# Substitutions in a minibinder against carboxyvinyl-carboxyphosphonate phosphorylmutase

The target is carboxyvinyl-carboxyphosphonate phosphorylmutase from Burkholderiales.

Target sequence: MDQAVQIKHAQTLRRLHHADDVLLLPNAWDAGSAALFADGGFGAIATTSGGVAWALGYQDGEQVPLQEVLSVVRRITHTVALPVTVDFESGYGTGPEQVAQAVRALIATGAVGVNLEDGMTGHGPQRGVQESAERIHAARQAAEQAGIALVINARIDNWMHPVDSPSAPLADALARAAAYRAAGADCLYPIGLSEKATIATFVREAGIPVNVMAGAGGMDLAGLRQIGVARVSTATRFATLALGTLRQAAQELLRSGSFDALAGDFSYRDAQQLFKAG

Starting binder sequence: MKPVHELFRQMLELAAEARRAIREAEDPDKKKEFEEILEKIHGLVKRYAPLLAGVEKDEKEGNTANEEDNMKQYKVFAAELGDLAAELAAAQS

Predicted structure:
């Protein structure tokens, strides 16, 4: 990707976080899903680490070798003419310097955004605010050195494991939000936060754009817009929808021997049109 | 007087400097000294992240009830950071 194009994509993605409308950000897992979302009229493309991992035959949780993740991202950035942001999990590094190295490699794919989470792979303990802030700061410095205004979405995992939640999870999340903002985060993502009034408080006090998952607080897009949410993403939901539909059709074929479950309204011709050269 | 978020960012920059010193240290005793300094910086990050959040909230809401306490904590934070910066510089010489 031409660096001038990548700089423009980064600027576009950053502006979308501050637009009057909520940024609706679908999560792709391959060139096919990314092309579908681009054709559907979305203004930017995210990835899902779960969808990428499953498509490559791995479990989620940084099990995919970094170079294979980067190869998928490069395919997506080559296929769509839109800003691409990547679910980079906890950053593919044991410490801040290794995260910076991985982020430089991610920028080299043409990506212009990154999700970095303060949770650990698997069910390990959430990183302390100090470790996470240093990892975000390292990613910001790597982006500056590369000359790309990478959009850093800092995921706050306070509500991912209710048993392990801090005794005052909102207060802790707001302290994390302030630290991550100072470290260079452009957006904050309190994943798993589901209580509507608490979401509204977090949005009001965060000081920078807030990303939530589709359906957070039982709200539709208009409701999330009304409380000031800047970005709505779909996590693994498109990937699991596709896998669930495939599983159901495959099971029906095995059970009945009928080919009716193979009938659909997305044709071979539709697929060929997505990848039409020129 | 610097905004609290700038002081916090300087603290993260000092942490990065300490990590560099750890990586470059050839003497195990010096490496351990740098590691101890880094642990002290980590303590400041944890202690002062809530201050940053509280000050920013108070400014946004026009709340002045905590100004004296916030200023007191700011001064302690700035002094502790300055002391750790000096400690790191001395250990590197």
């Amino acid at each position: 990707m031409d660096q001038a194009v990548q700089i423009k994509h980064a600027q576009t993605l950053r502006r979308l976080h501050h637009a009057d409308d909520v940024l609706l950000l679908p999560n792709a897992w391959d060139a096919g899903s990314a092309a579908l979302f681009a054709d559907g009229g979305f203004g930017a493309i995210a990835t899902t680490s779960g969808g990428v991992a499953w498509a490559l035959g791995y479990q989620d949780g940084e099990q995919v070798p970094l170079q294979e993740v980067l190869s998928v991202v490069r395919r997506i950035t080559h296929t769509v003419a839109l800003p691409v942001t990547v679910d980079f999990e906890s950053g593919y590094g044991t410490g801040p310097e290794q995260v910076a190295q991985a982020v430089r490699a991610l920028i080299a794919t043409g990506a212009v955004g990154v999700n970095l989470e303060d949770g650990m792979t698997g069910h390990g303990p959430q990183r302390g605010v100090q470790e996470s802030a240093e990892r975000i700061h390292a990613a910001r410095q790597a982006a500056e050195q590369a000359g790309i205004a990478l959009v850093i979405n800092a995921r706050i995992d306070n509500w991912m494991h209710p048993v392990d939640s801090p005794s005052a999870p909102l207060a802790d999340a707001l302290a994390r939000a302030a630290a991550y903002r100072a470290a260079g985060a452009d957006c904050l993502y309190p994943i798993g936060l589901s209580e509507k009034a608490t979401i509204a408080t977090f949005v009001r006090e965060a000081g920078i754009p807030v990303n939530v998952m589709a359906g957070a607080g039982g709200m539709d897009l208009a409701g999330l817009r009304q409380i000031g949410v800047a970005r709505v993403s779909t996590a693994t939901r498109f990937a699991t929808l596709a896998l669930g539909t495939l599983r159901q059709a495959a099971q029906e074929l095995l059970r009945s021997g009928s080919f009716d479950a193979l009938a659909g309204d997305f044709s071979y011709r539709d697929a060929q049109q997505l990848f039409k050269a020129g | 007087m610097k905004p609290v978020h700038e002081l916090f960012r300087q603290m993260l920059e000092l942490a990065a400097e300490a990590r560099r010193a750890i990586r470059e240290a050839e003497d195990p005793d010096k490496k351990k000294e740098f590691e101890e300094i880094l642990e002290k910086i980590h303590g400041l990050v944890k202690r002062y992240a809530p201050l940053l959040a509280g000050v920013e909230k108070d400014e946004k809401e026009g709340n002045t009830a905590n100004e004296e306490d916030n200023m007191k904590q700011y001064k302690v934070f700035a002094a502790e950071l300055g002391d750790l910066a000096a400690e790191l510089a001395a250990a590197q010489s």

All structures and outcomes described here are computed predictions, untested by experiment.

1. Leu12Phe changes a residue in the binder's first helix that nestles against target Ala133, His137 and Ala183. The substitution sharply lowers predicted affinity relative to the starting design, which serves as the template until a candidate improves on it. No reliable binding arrangement emerges, possibly because a rigid aromatic ring cannot fit where leucine does.

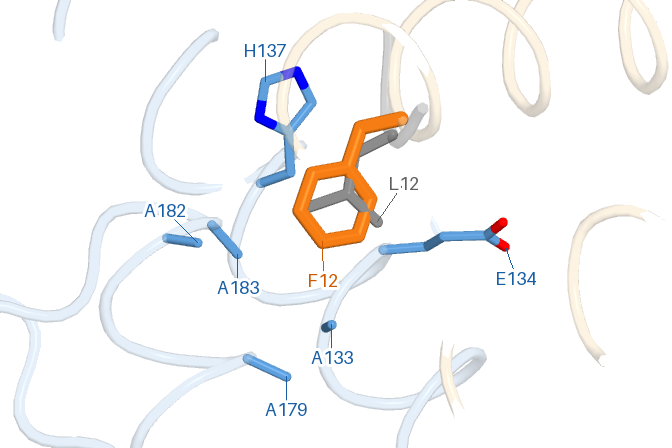
Leu12Phe, with the old side chain in gray, the new one in orange, and target residues including Ala133, His137 and Ala183 in blue. Only one of the repeated predictions is pictured each time, with dashes for its possible hydrogen bonds; the description keeps to bonds found in a majority of the models.

2. Val45Asn replaces a second-helix valine that rests against target Gln130. In the model, it badly hurts binding, and the binder's placement becomes uncertain. Asparagine is polar and a poor helix former, so it may weaken either the contact or the helix supporting it.

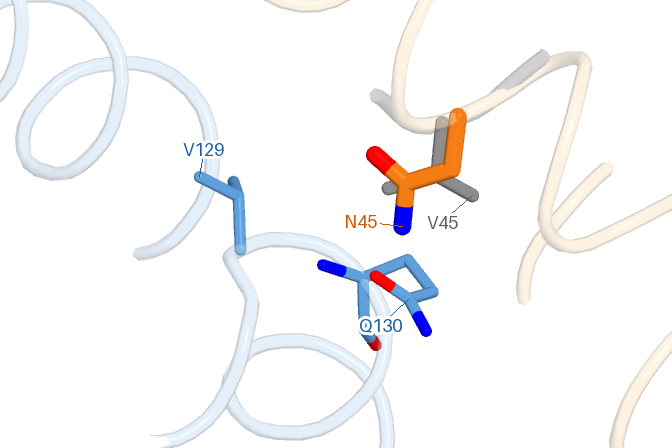
Val45Asn beside target Val129 and Gln130.

3. Phe8Met, Lys46Leu and Ala53Trp come together. Phe8 lies against target Ala179 and Ala182, whereas Lys46 only grazes target Val129 and Gln130, and Ala53 grazes target Leu174, Ala175 and Ala178. The candidate is predicted to underperform the template by a wide margin. It docks differently, with Trp53 against target Gln130, Met8 brushing the same residue and Leu46 lacking a steady partner. Tryptophan may be too bulky for the original arrangement, although its effect is not isolated.

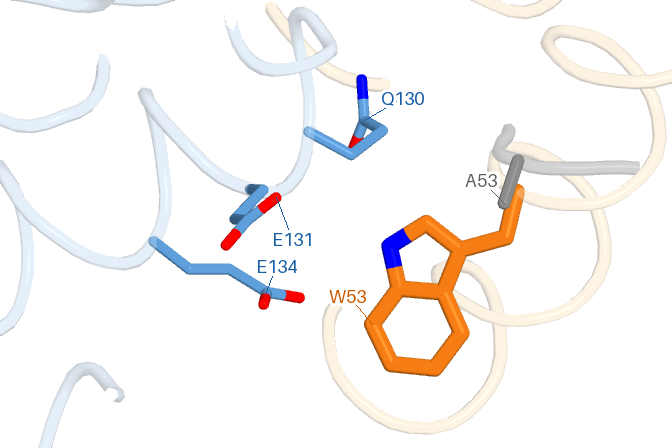
Ala53Trp near target Gln130, Glu131 and Glu134, with the template overlaid on the candidate's pose.

4. Arg19Lys and Arg23Ser accompany Glu61Lys, at a position without steady target contact. Arg19 lies along target Pro96 and forms salt bridges with target Glu97 and Glu134, while Arg23 also pairs with Glu97. Against the target, this variant is predicted to perform far worse than the template. It cannot be placed confidently. The acidic patch may need arginine's reach and multiple hydrogen-bond donors, which lysine only partly replaces and serine lacks.

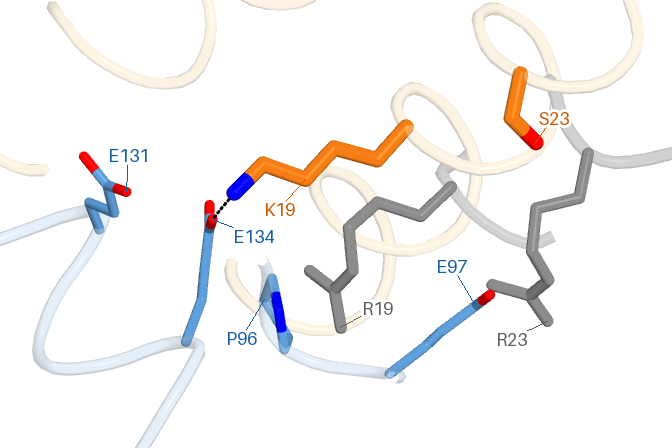
Arg19Lys and Arg23Ser with target Pro96, Glu97, Glu131 and Glu134.

5. Arg23Gln, Ala53Met and Lys60Met alter, respectively, a salt bridge to target Glu97, a light contact around target Ala175 and a hydrogen bond to the backbone of target Arg204. The expected result is a large loss in affinity. The model settles on no dependable complex. Removing two positive charges and crowding position 53 are both plausible causes.

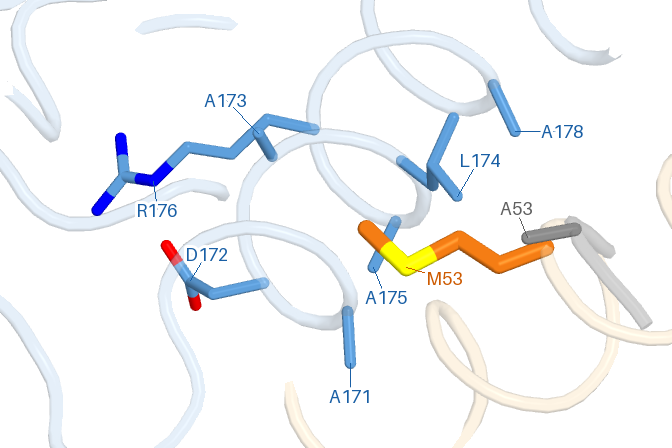
Ala53Met overlaid on the template's pose, near target Leu174, Ala175 and Ala178.

6. His5Ala shortens a first-helix residue that only brushes target Ala182. It raises predicted affinity, and this candidate becomes the template. Ala5 touches the same residue just as lightly, so the contacts do not explain the gain. Alanine's strong preference for helices may contribute.

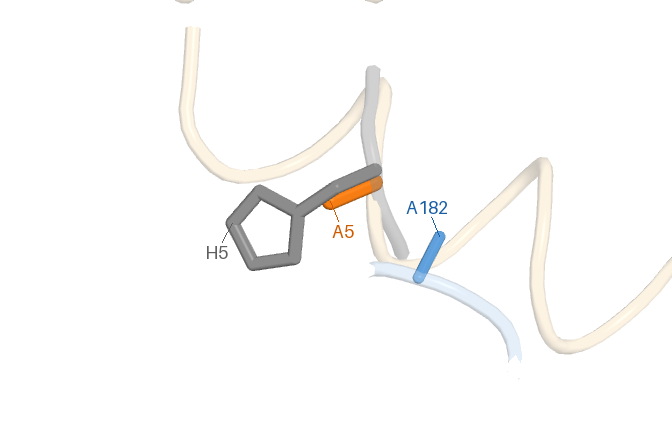
His5Ala beside target Ala182.

7. Leu12Trp, Arg23His and Leu52Phe replace the leucine beside target Ala133, His137 and Ala183, an arginine paired with target Glu97, and the leucine against target Ala178. Together they severely hurt modelled binding. No trustworthy pose remains. Crowding at position 12 would agree with the Leu12Phe result, though the other substitutions may share the blame.

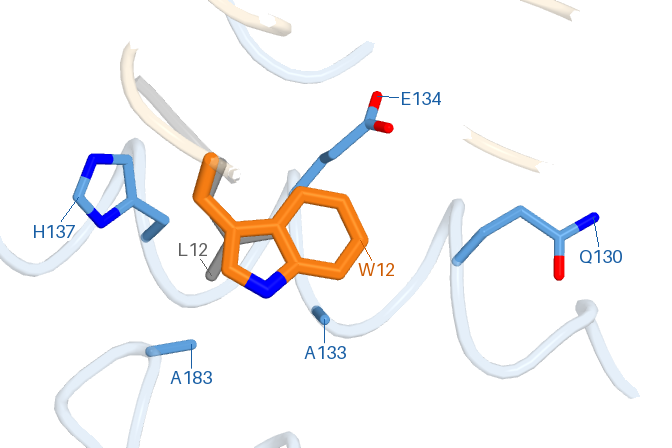
Leu12Trp overlaid on the template's pose, among target Ala133, Glu134, His137 and Ala183.

8. Phe8Val trims the side chain lying against target Ala179 and Ala182, while Asp29Gly and Gly54Ala change second-helix positions with no steady target contact. The candidate is predicted to outperform the template, and all three substitutions are carried forward. Val8 keeps the Ala182 contact, and binder Lys46 now rests against target Val129. Binder Arg19 gives up its salt bridge to target Glu97 and its packing against target Glu134. A smaller residue at position 8 may let the binder settle differently, and Ala54 may steady its helix, but neither is tested alone.

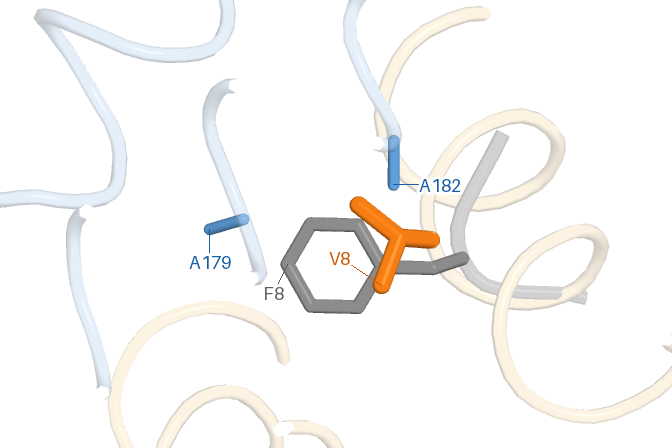
Phe8Val with target Ala179 and Ala182.

9. Met1Tyr, Arg23Lys and Lys57Met are combined. Met1 has no steady partner, whereas Arg23 forms a salt bridge with target Glu97, and Lys57 both touches and pairs with target Glu205. The variant performs far worse than the template in the prediction. Its position on the target is unresolved. Methionine cannot form a salt bridge and lysine is shorter than arginine, so two charge pairs may suffer at once.

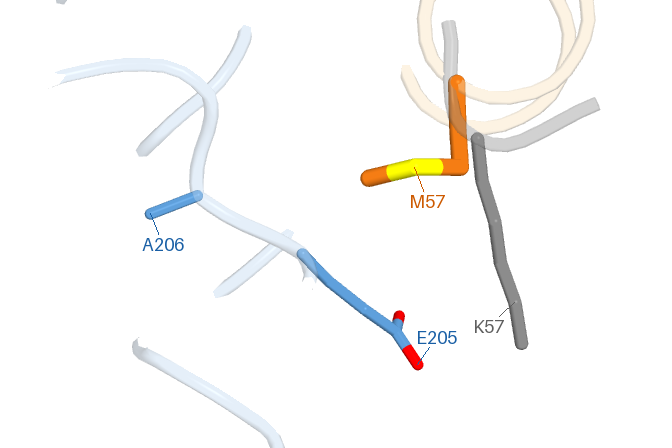
Lys57Met overlaid on the template's pose, beside target Glu205 and Ala206.

10. Arg9His replaces a first-helix arginine that just reaches target Ala182. The model points to a large loss in affinity. His9 lightly touches target His137 and Ala182, and binder Arg19 even regains its salt bridge to target Glu97. These contacts do not account for the loss, a reminder that a lightly engaged residue can still matter.

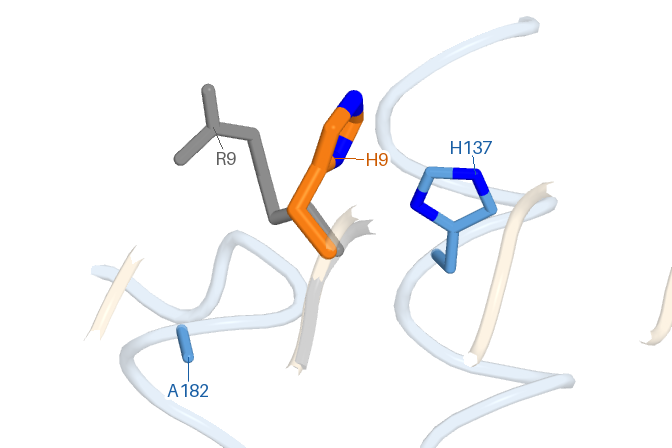
Arg9His with target His137 and Ala182.

11. His42Tyr, Glu56Leu and Lys60Arg all lie on the second helix. His42 sits against target Gln130 and Glu134 and hydrogen-bonds to the latter, Glu56 pairs with target Arg181, and Lys60 bonds to the backbone of target Arg204. The combination lowers predicted affinity. Tyr42 preserves the histidine's contacts, Leu56 meets target Ala178, and Arg60 lies against target Arg204 and Glu205, bonding to both backbones. These additions may fail to offset the lost salt bridge and the lost contact between binder Ala15 and target Glu134.

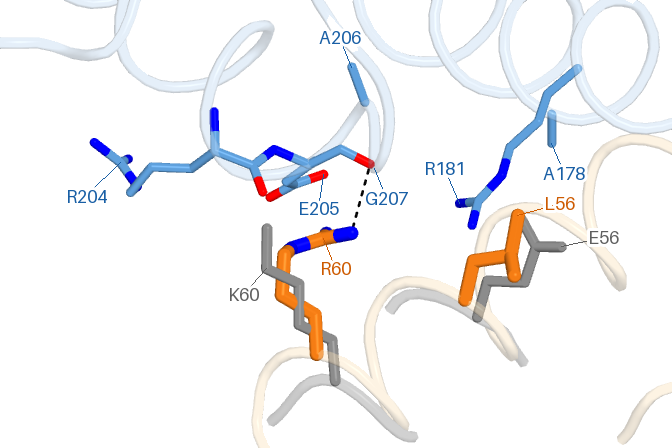
Lys60Arg and Glu56Leu with target Ala178, Arg181, Arg204 and Glu205.

12. Ala5His, Val8Phe and Gly29Asp restore three starting residues. Ala5 skims target Ala182, Val8 rests on it, and Gly29 has no steady partner. The candidate is predicted to underperform the template. Yet His5 now presses against target Ala182, Phe8 regains target Ala179, binder Arg9 bonds to the Ala182 backbone, and binder Arg19 again pairs with target Glu97. Binder Lys46 loses target Val129. Added contacts need not mean a better fit, and Ala54, the only substitution left, does not sustain the template's advantage alone.

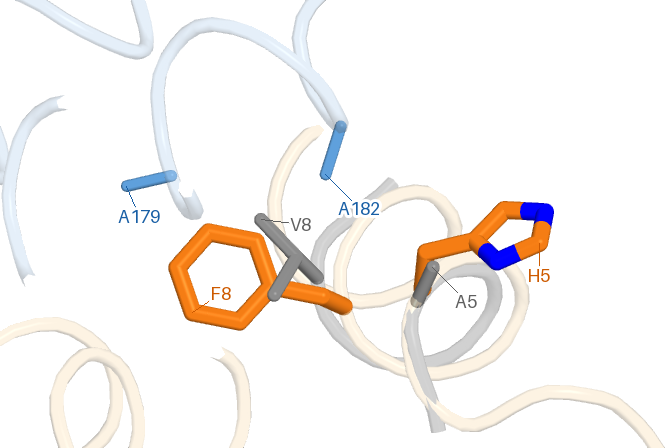
Val8Phe and Ala5His beside target Ala179 and Ala182.

13. Lys60Asp reverses the charge of the residue that hydrogen-bonds to the backbone of target Arg204. It greatly hurts computed binding, leaving no convincing pose. Aspartate cannot donate that hydrogen bond, and it is probably repelled by nearby target Glu205.

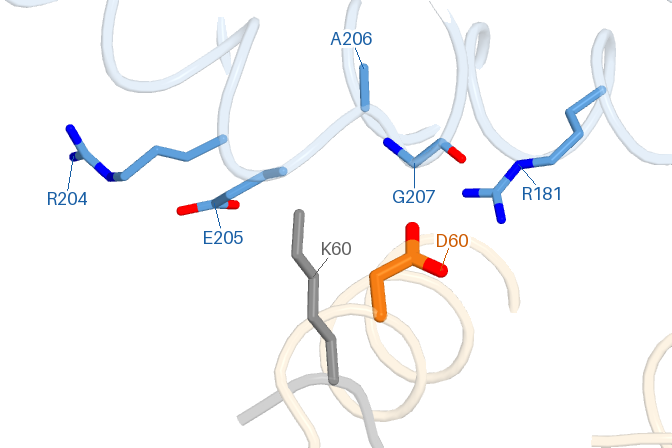
Lys60Asp overlaid on the template's pose, near target Arg181, Arg204 and Glu205.

14. Ala5His and Val8Phe, both facing target Ala182, are joined by His42Asn, which replaces the histidine engaging target Gln130 and Glu134. This variant is predicted to fare far worse than the template. The binder shifts: His5 bonds to target Gln130, Phe8 meets target Gln130, Ala133 and Ala179, and Asn42 lies against target Arg181. The milder loss in candidate 12 suggests that asparagine is too short to anchor position 42, although the two candidates also differ at position 29.

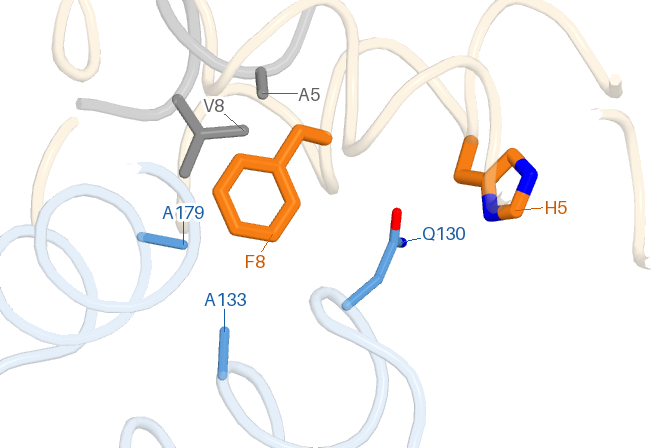
Val8Phe and Ala5His near target Gln130, Ala133 and Ala179, with the template overlaid on the candidate's pose.

15. Leu12Ile, Leu52Arg and Glu56Gln alter the leucine amid target Ala133, Glu134, His137 and Ala183, the leucine on target Ala178, and the partner of target Arg181. A large loss in affinity is expected. No credible complex is found. A beta-branched side chain at 12, a charge on a nonpolar contact at 52 and a missing salt bridge at 56 could each contribute.

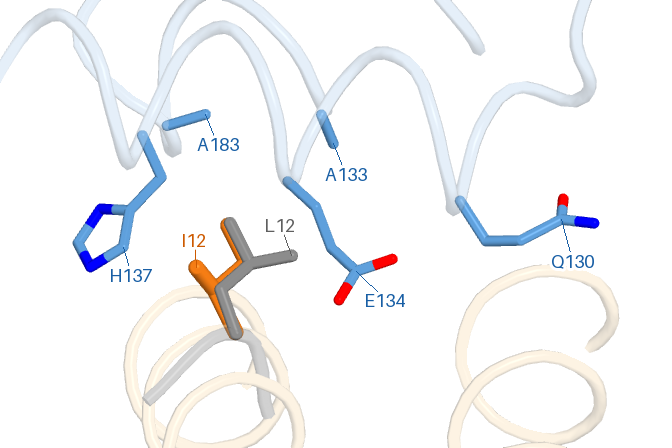
Leu12Ile overlaid on the template's pose, among target Ala133, Glu134, His137 and Ala183.

The best design overall is candidate 8, carrying His5Ala, Phe8Val, Asp29Gly and Gly54Ala. It is predicted to bind far better than the starting design, with a confidently modelled interface.

Final binder sequence: MKPVAELVRQMLELAAEARRAIREAEDPGKKKEFEEILEKIHGLVKRYAPLLAAVEKDEKEGNTANEEDNMKQYKVFAAELGDLAAELAAAQS

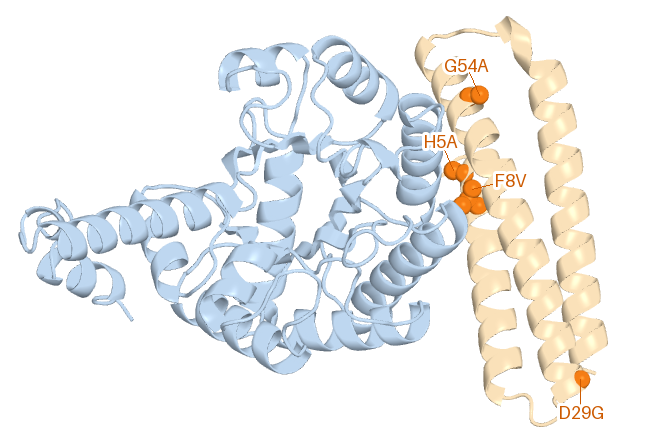
The final complex, with the target in pale blue, the binder in pale orange and the side chains that differ from the start as orange spheres.

Against this target, the predictions favor a center of compact nonpolar side chains: binder Leu12 beside target Ala133, His137 and Ala183, and binder Val45 on target Gln130. Binder Ala49 and Leu52 extend this surface over target Ala175 and Ala178, though neither is tested alone. Facing target Ala182, alanine is preferred at position 5, and valine at 8 is favored in combination with Gly29 and Ala54.

Around this center, the favored design keeps complementary polar groups. Binder Arg19 and Arg23 meet target Glu134 and Glu97, binder Glu56 meets target Arg181, and binder Lys57 meets target Glu205, although the evidence for these comes from combined substitutions. Position 42 appears to need a hydrogen-bond donor that reaches target Glu134, and position 60 a long, positive donor for the backbone of target Arg204.

The predictions argue against an aromatic ring at binder position 12, asparagine at 45, histidine at 9 and aspartate at 60. Less directly, they discourage bulk at 53 and removal of the flanking charges.